Target, a MOSC domain-containing protein from Alphaproteobacteria: MPIIEAINITSKSDQETFYVKQAYLEKNKGIVNDRYYGNFKTKKEQVTLIDIEEIDSFNSSIGADIDHKDFRRNIIISGLKICEMIGERIKINDSILKIHEICQPCNYLQKKLNSPNLVKKLINKSGVRAEILSSGYIEVGSKIIKIK

Starting minibinder, 72 residues: VSEDELSVMSPEERKEARKFFIAEAAEKYGGTDAQGNPIADARAREAYWALLDNPEAIRKFRAAYRKRLAAQ

Predicted structure:
């Protein structure tokens, strides 16, 4: 069963994110208290998601133990290959998300690793950007349901 | 893995399962060169995902995990 493994946010883009147990997803706005809330350029960039399995595979492949939140994706999930769901929708509690596009490795991670060859292993595997179609609370352990 | 197998595992048990399966996938398919670089990353990644979706693999892990906890 696909579930939320962790959630992380930050109020400022130049700061580390921190883990939270619950967050509110607001339609057309993003995650309340997150750095992109009401501050995105397109509707596709309201929230980000990444598979914890991709993080684990990357860490294993380079012998690292990078904290999951340092990938700077809001919602860390398990049990669903989210990068293969471009154009599809998921439901988490009352919230509905449309998966729009691949989110390529970020500058923060590139600087932390200081190795472009290692970051290339994450191309097309480092998560997605999504639109919030229906508002709602989400929490660690919430089930994720694929919908059309 | 079936919905029932994953849904009965605690957060700590799921974390240990991921560690167990990533190590198994790396051992079987990954391999490393003399510098410790992965040789078959794509096959190891796919094997890891497949183990997480395999009910028998999950049951074997859980049996081993429970035996380990009982020995502590």
């Amino acid at each position: 069963m696909p579930i939320i493994e962790a959630i992380n946010i930050t109020s400022k883009s130049d700061q580390e994110t921190f883990y939270v147990k619950q967050a509110y997803l607001e339609k057309n706005k993003g995650i309340v208290n997150d750095r992109y809330y009401g501050n995105f350029k397109t509707k596709k960039e309201q929230v980000t998601l990444i598979d914890i399995e991709e993080i684990d595979s990357f860490n294993s492949s380079i012998g690292a133990d990078i904290d999951h939140k340092d990938f700077r994706r809001n919602i860390i999930i398990s049990g669903l290959k989210i990068c293969e769901m471009i154009g599809e929708r998921i439901k988490i509690n009352d919230s509905i998300l449309k998966i729009h596009e691949i989110c390529q490795p970020c500058n923060y991670l590139q600087k932390k690793l200081n190795s472009p060859n290692l970051v290339k292993k994450l191309i097309n595997k480092s998560g997605v950007r999504a639109e919030i179609l229906s508002s709602g609370y989400i929490e660690v352990g919430s089930k994720i349901i694929k919908i059309k | 893995v079936s919905e029932d197998e994953l849904s009965v595992m605690s957060p700590e048990e799921r974390k240990e399962a991921r560690k167990f399966f990533i190590a198994e996938a790396a051992e079987k398919y990954g391999g490393t060169d003399a510098q410790g670089n992965p040789i078959a990353d794509a096959r190891a990644r796919e094997a890891y995902w497949a183990l997480l979706d395999n009910p028998e693999a999950i049951r074997k892990f859980r049996a081993a995990y429970r035996k380990r906890l009982a020995a502590q």

The site centred on an acidic, largely helical stretch of the target (D51, E53, E54, D56), with S57 and S60 further along and K81 and K125 nearby. Binder helix 1 supplied R14, R18 and I22, and helix 2 supplied R45, Y48, W49 and L52. All structures and binding outcomes here were computed, not measured. Each step was made on the best design so far, the reference, and compared with it.

Step 1 was A26R, a variant predicted to bind far less tightly than the starting reference. The helix 1 alanine had only grazed target S60, and with arginine the binder could not be placed reliably. There may have been too little room for a long side chain.

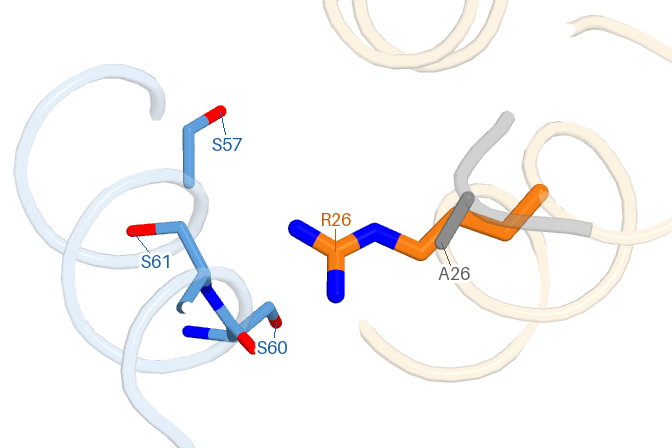
A26R near target S57, S60 and S61, with the old side chain in gray, the new one in orange and target residues in blue. Here and below, any dashes link polar atoms that lie close in one sampled model; the description keeps to bonds found in a majority of the models.

Step 2 paired R14F with R45E and gave a much weaker predicted binder. Binder R14 had formed a salt bridge with target E5, and R45 with target E54. No dependable complex emerged. Removing positive charges opposite carboxylates was a plausible cause, though the blame could not be divided between the substitutions.

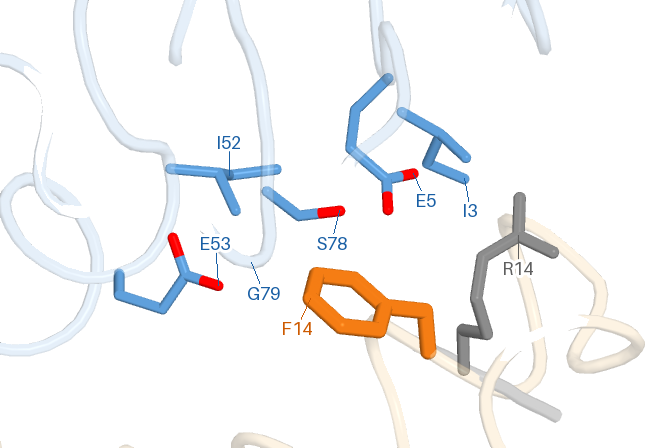
R14F laid onto the earlier pose, near target I3, E5 and E53.

In step 3, E3R with L52V decreased binding according to the model. Binder E3, in a loop, had rested against target M1, and binder L52 against target E53. The variant's placement was uncertain. The shorter valine might have fallen short of E53, but its effect was not separated from the charge reversal.

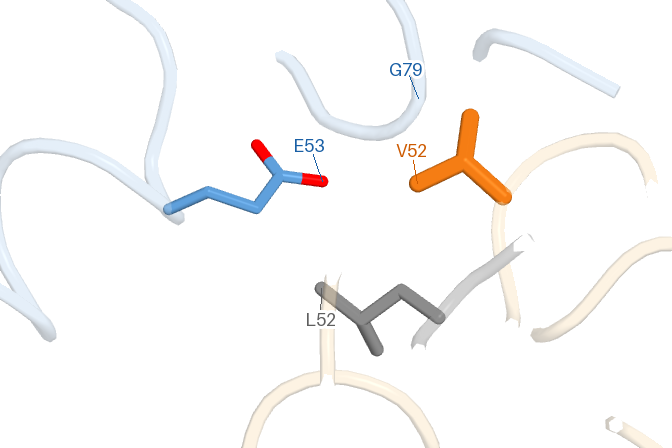
L52V laid onto the earlier pose, near target E53 and G79.

With R45E and Y48Q in step 4, affinity was expected to fall sharply. Binder Y48 had lain against target E53 and D56, hydrogen bonding to the latter. Glutamine removed that ring, while R45E put an acid where arginine had paired with target E54. Either could have explained why no convincing binding mode remained.

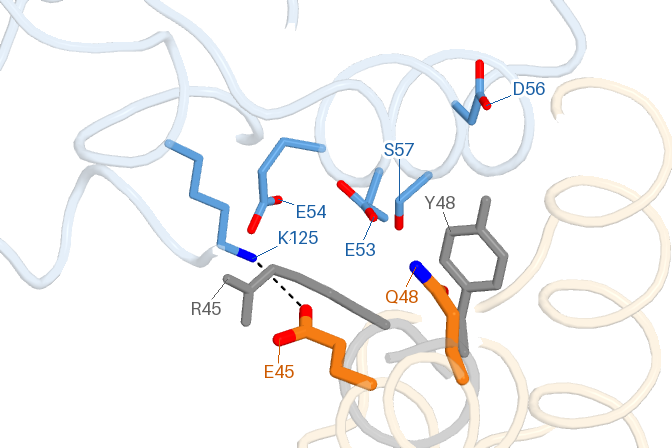
R45E and Y48Q near target E53, E54, D56 and K125.

Step 5 combined A40F and A42E, and the variant was predicted to bind more tightly than the reference. Neither alanine had made a steady contact. Now F40, in the binder's loop, packed against target S57, and E42 on helix 2 formed a salt bridge with target K125.

The added surface and charge pairing apparently outweighed the losses: the bridge from binder D41 to target K121, the packing of R45 against target E54, and the hydrogen bond from Y48 to target D56. Neither substitution could be credited alone, and both were carried forward in the new reference.

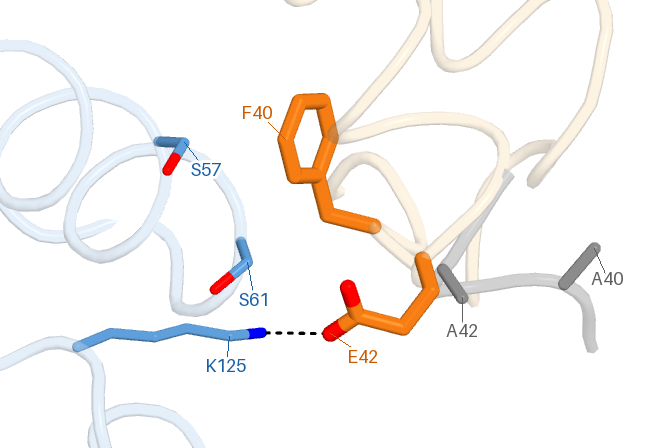
A40F and A42E near target S57, S61 and K125, with the old binder laid onto the new pose.

Step 6, Y48R, produced a weaker predicted binder. Tyrosine had hydrogen bonded to the backbone of target E53 and packed against both E53 and S57. Arginine kept the E53 contacts but met target S57 through a hydrogen bond instead. Even with a new backbone hydrogen bond between binder E3 and target M1, a flexible side chain seemed a poor trade for the flat ring.

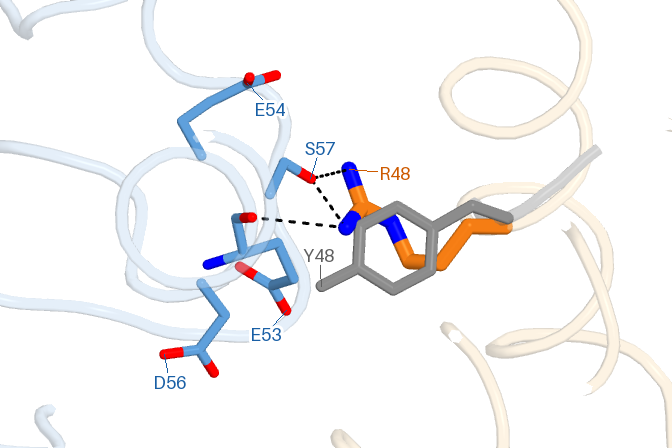
Y48R near target E53, E54, D56 and S57.

In step 7, S7W with W49R greatly decreased modelled binding. Binder S7, in a loop, had hardly reached target M1, whereas W49 had nestled against target D51, E53, L80 and K81 and hydrogen bonded to E54. The variant had no trustworthy pose. Losing W49 looked the likelier cause, although the pair did not establish that.

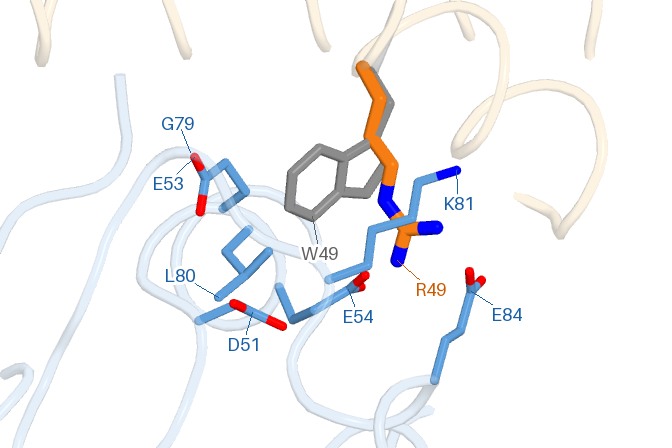
W49R laid onto the earlier pose, near target D51, E54, L80 and K81.

With F40G and W49Y in step 8, expected affinity dropped steeply, and the complex was left poorly defined. Glycine removed the side chain that had covered target S57 and probably loosened the binder loop, while tyrosine offered a smaller ring to the surface around target L80.

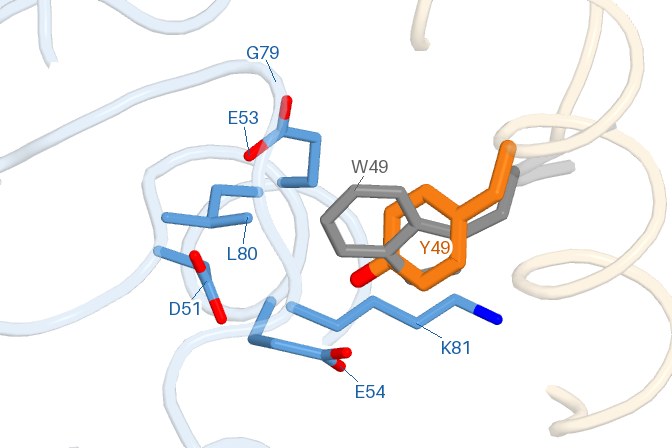
W49Y laid onto the earlier pose, near target E53, E54 and L80.

Step 9 was W49Y alone, a variant predicted to bind far less tightly than the reference. Again no reliable pose was found, so this substitution was damaging even with binder F40 intact. Tyrosine presumably could not match the way the indole both spread across the target surface and donated a hydrogen bond to target E54.

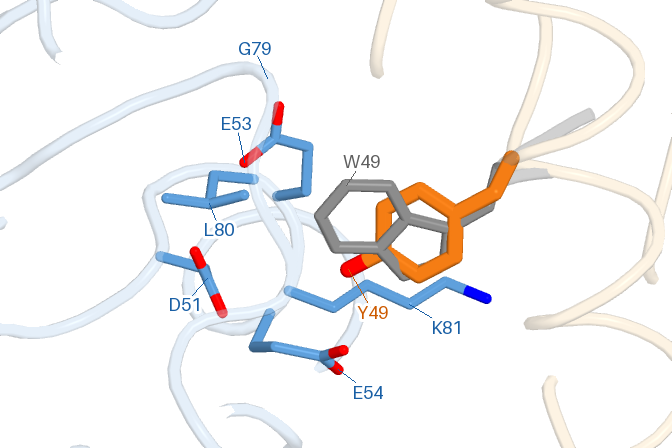
W49Y laid onto the earlier pose, near target D51, E54 and K81.

Step 10, K15R, gave a binder predicted to be about as effective as the reference. Neither residue held a steady target contact from this helix 1 position in this comparison, and the positive charge was conserved. Lysine stayed.

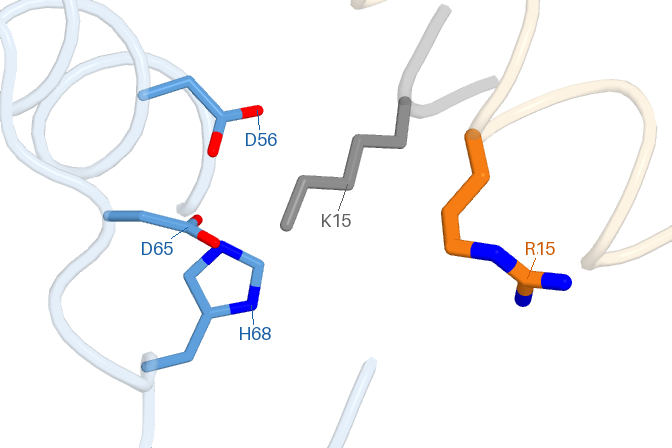
K15R near target D56, D65 and H68.

In step 11, I22N with W49Q strongly decreased binding in the model. Binder I22 had lain along target D56, S57 and S60, and W49 had covered the patch around target L80. With polar amides at both positions, no clear docking arrangement survived. Lost nonpolar packing was a reasonable explanation, with each substitution's share unknown.

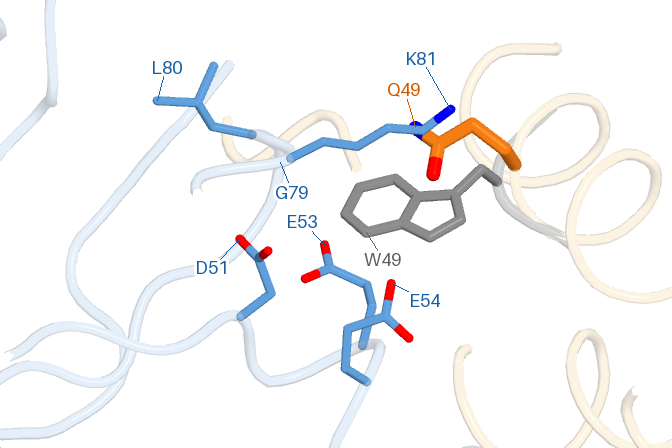
W49Q laid onto the earlier pose, near target E53, E54, L80 and K81.

With R45W in step 12, affinity was expected to decrease greatly. Binder R45 had bridged to target E54 and leaned on K125, despite the nearby positive charges of target K81 and K125. Tryptophan would have relieved that repulsion, yet gave no credible complex. The missing salt bridge, the ring's bulk or both probably mattered more.

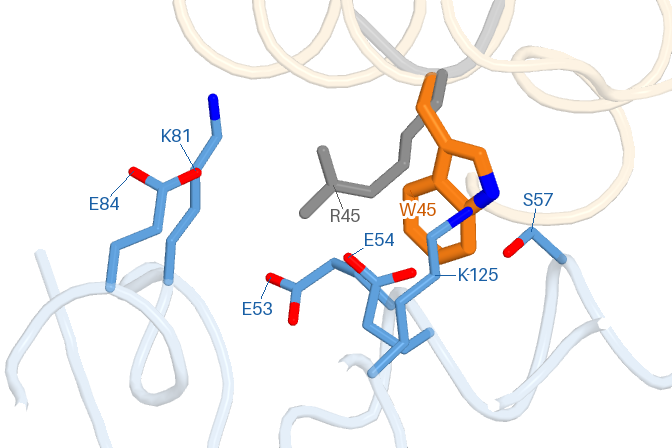
R45W laid onto the earlier pose, near target E54, K81 and K125.

Step 13 was F40L, and this variant was predicted to bind far more tightly than the reference. Leucine packed against target S57 as phenylalanine had. Nearby, binder N37 gained contact with target I62, while binder E42 lost its bridge to target K125. The smaller aliphatic side chain may have let the loop settle better, but the contacts did not fully explain so large a gain. The design carrying L40 and E42 became the reference.

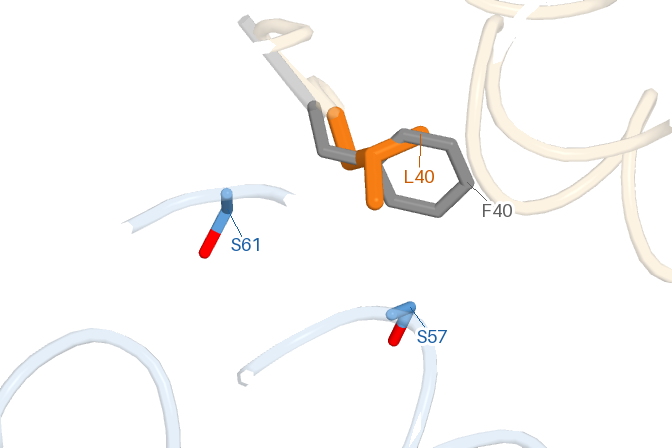
F40L near target S57 and S61.

Step 14, P38Q, made a much weaker predicted binder. The loop proline had sat against target S60, whereas glutamine only skimmed target S60 through G63. Binder N37 also lost contact with target S61, and binder K15 lost the bridge to target D65 that it made in this reference. New bridges from R18 to target E5 and from E42 to target K125 did not compensate, suggesting that proline's rigidity had helped seat the loop.

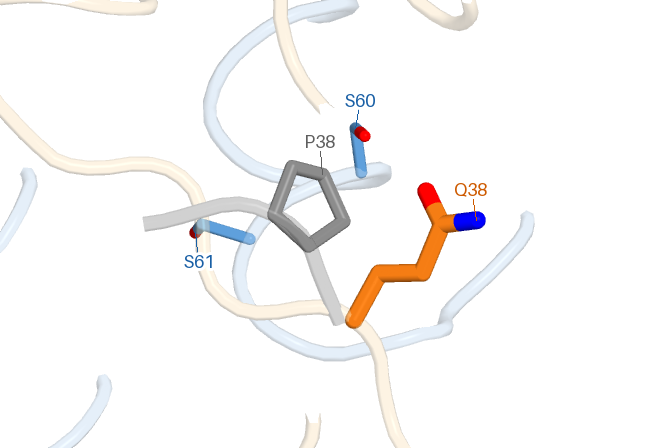
P38Q near target S60 and S61.

In step 15, R14Y sharply decreased modelled binding. The arginine's salt bridge to target E5 gave way to a tyrosine hydrogen bond with target E53, and binder K15 again parted from target D65. A neutral hydrogen bond apparently could not replace charge pairing at this end of helix 1.

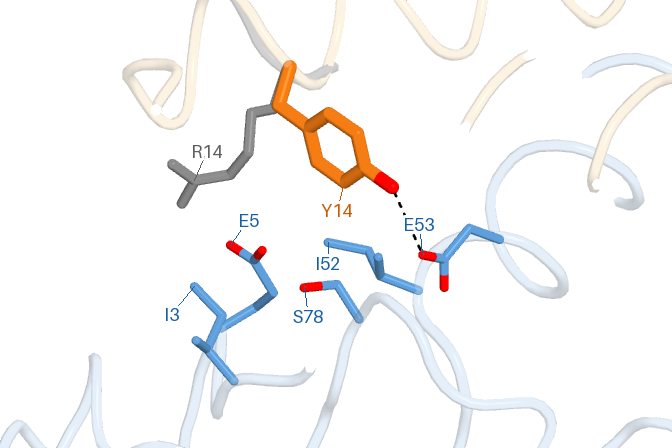
R14Y near target I3, E5 and E53.

With P38D and L52Y in step 16, predicted affinity fell a long way, and the binder had no well-supported position. Aspartate replaced the rigid proline beside target S60, adding negative charge near an acidic surface. Tyrosine put more bulk where leucine had met target E53. Either might have disturbed the fit.

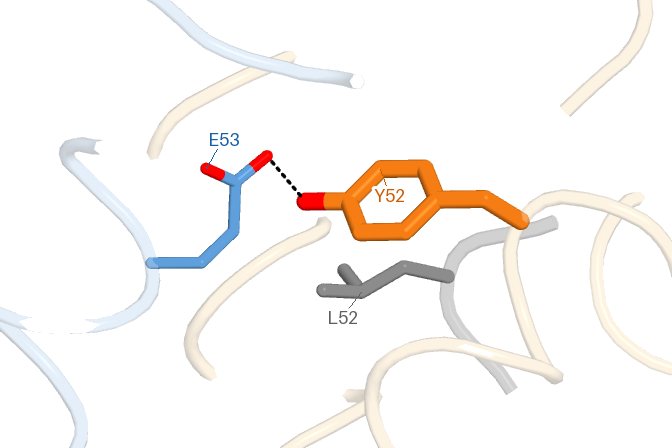
L52Y near target E53.

Step 17 applied Y48R to the current reference, and the variant was predicted to bind far less tightly. Arginine kept the contacts with target E53, hydrogen bonded to S57 and even bridged to E54. However, the ring's packing against target S57 disappeared, as did helix 1 contacts from K15 to target D65, R18 to target D56 and I22 to target S60. The extra charge pair seemed to come at the cost of the wider fit.

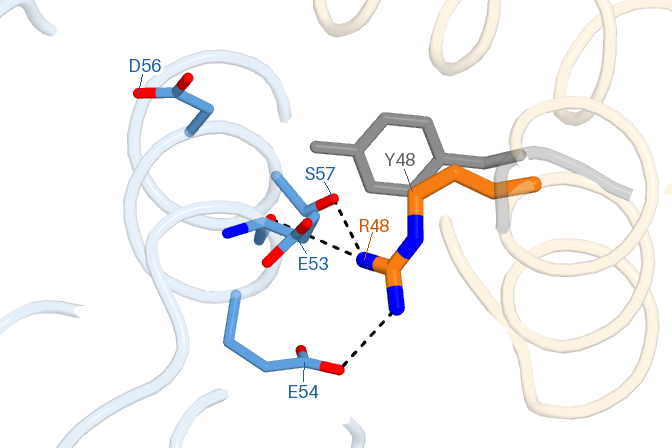
Y48R near target E53, E54 and S57.

Step 18 combined L40K and L52G, yielding a much weaker predicted binder with no settled pose. The leucines had packed against target S57 and E53, respectively. Lysine brought charge to a packing position, and glycine removed a side chain and may have destabilised helix 2. Their effects were not separated.

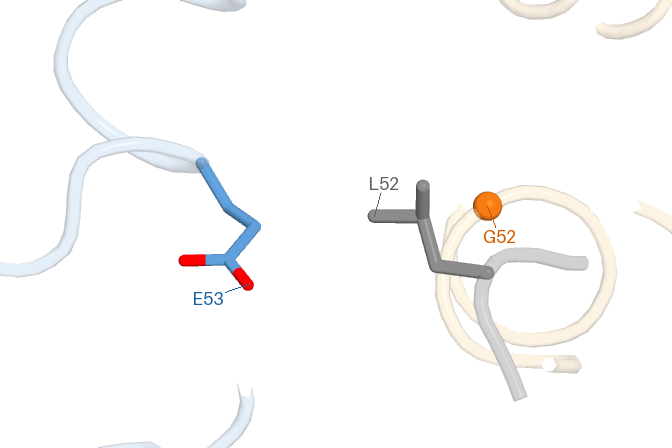
L52G laid onto the earlier pose, near target E53.

In step 19, W49Y on the current reference greatly decreased binding according to the model. This time a pose was obtained, but it had shifted. Tyrosine lay against target G79 and L80 and hydrogen bonded to the K81 backbone, giving up tryptophan's contacts with target D51, E53 and E54. Binder E5 and S7 reached target K143, while binder R18 lost its packing against target E53 and D56. This suggested that tryptophan had helped hold the whole binder in register.

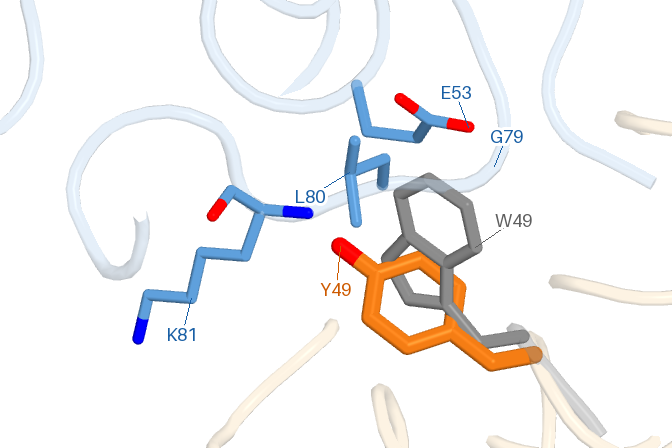
W49Y near target G79, L80 and K81, with the old binder laid onto the new pose.

The best design overall was the step 13 variant, which differed from the start by A40L and A42E and was predicted to bind far more tightly.

Its sequence: VSEDELSVMSPEERKEARKFFIAEAAEKYGGTDAQGNPILDERAREAYWALLDNPEAIRKFRAAYRKRLAAQ

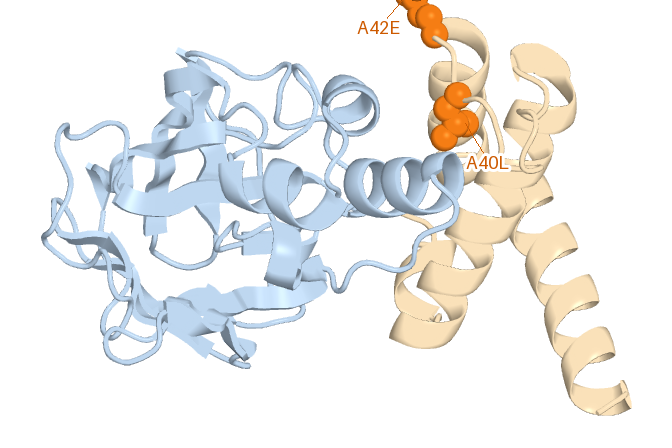
The final complex, with the target in pale blue, the binder in pale orange and the A40L and A42E side chains as orange spheres.

Taken together, the predictions favored a binder that packed closely against this acidic target helix and placed positive charges around it. On helix 2, that meant tryptophan at 49, spanning target D51, E53, E54, L80 and K81, and tyrosine at 48, against target E53 and S57. Arginine was preferred at 14 and 45, opposite target E5 and E54. In the loop, the predictions favored proline at 38 against target S60 and leucine over phenylalanine at 40 against target S57.

Binder I22 and L52 added aliphatic packing, although they were only changed alongside other residues. Salt bridges from K15 to target D65, R18 to target D56 and E46 to target K81 rounded out the final interface, with their individual worth unresolved. The same doubt applied to binder E42, which had lost its bridge.

The changes to avoid, on these predictions, were a smaller ring at 49, aromatics in place of R14 or R45, glutamine at 38, and arginine at 26 or 48. Even on this acidic surface, added positive charge was no substitute for a side chain that fitted.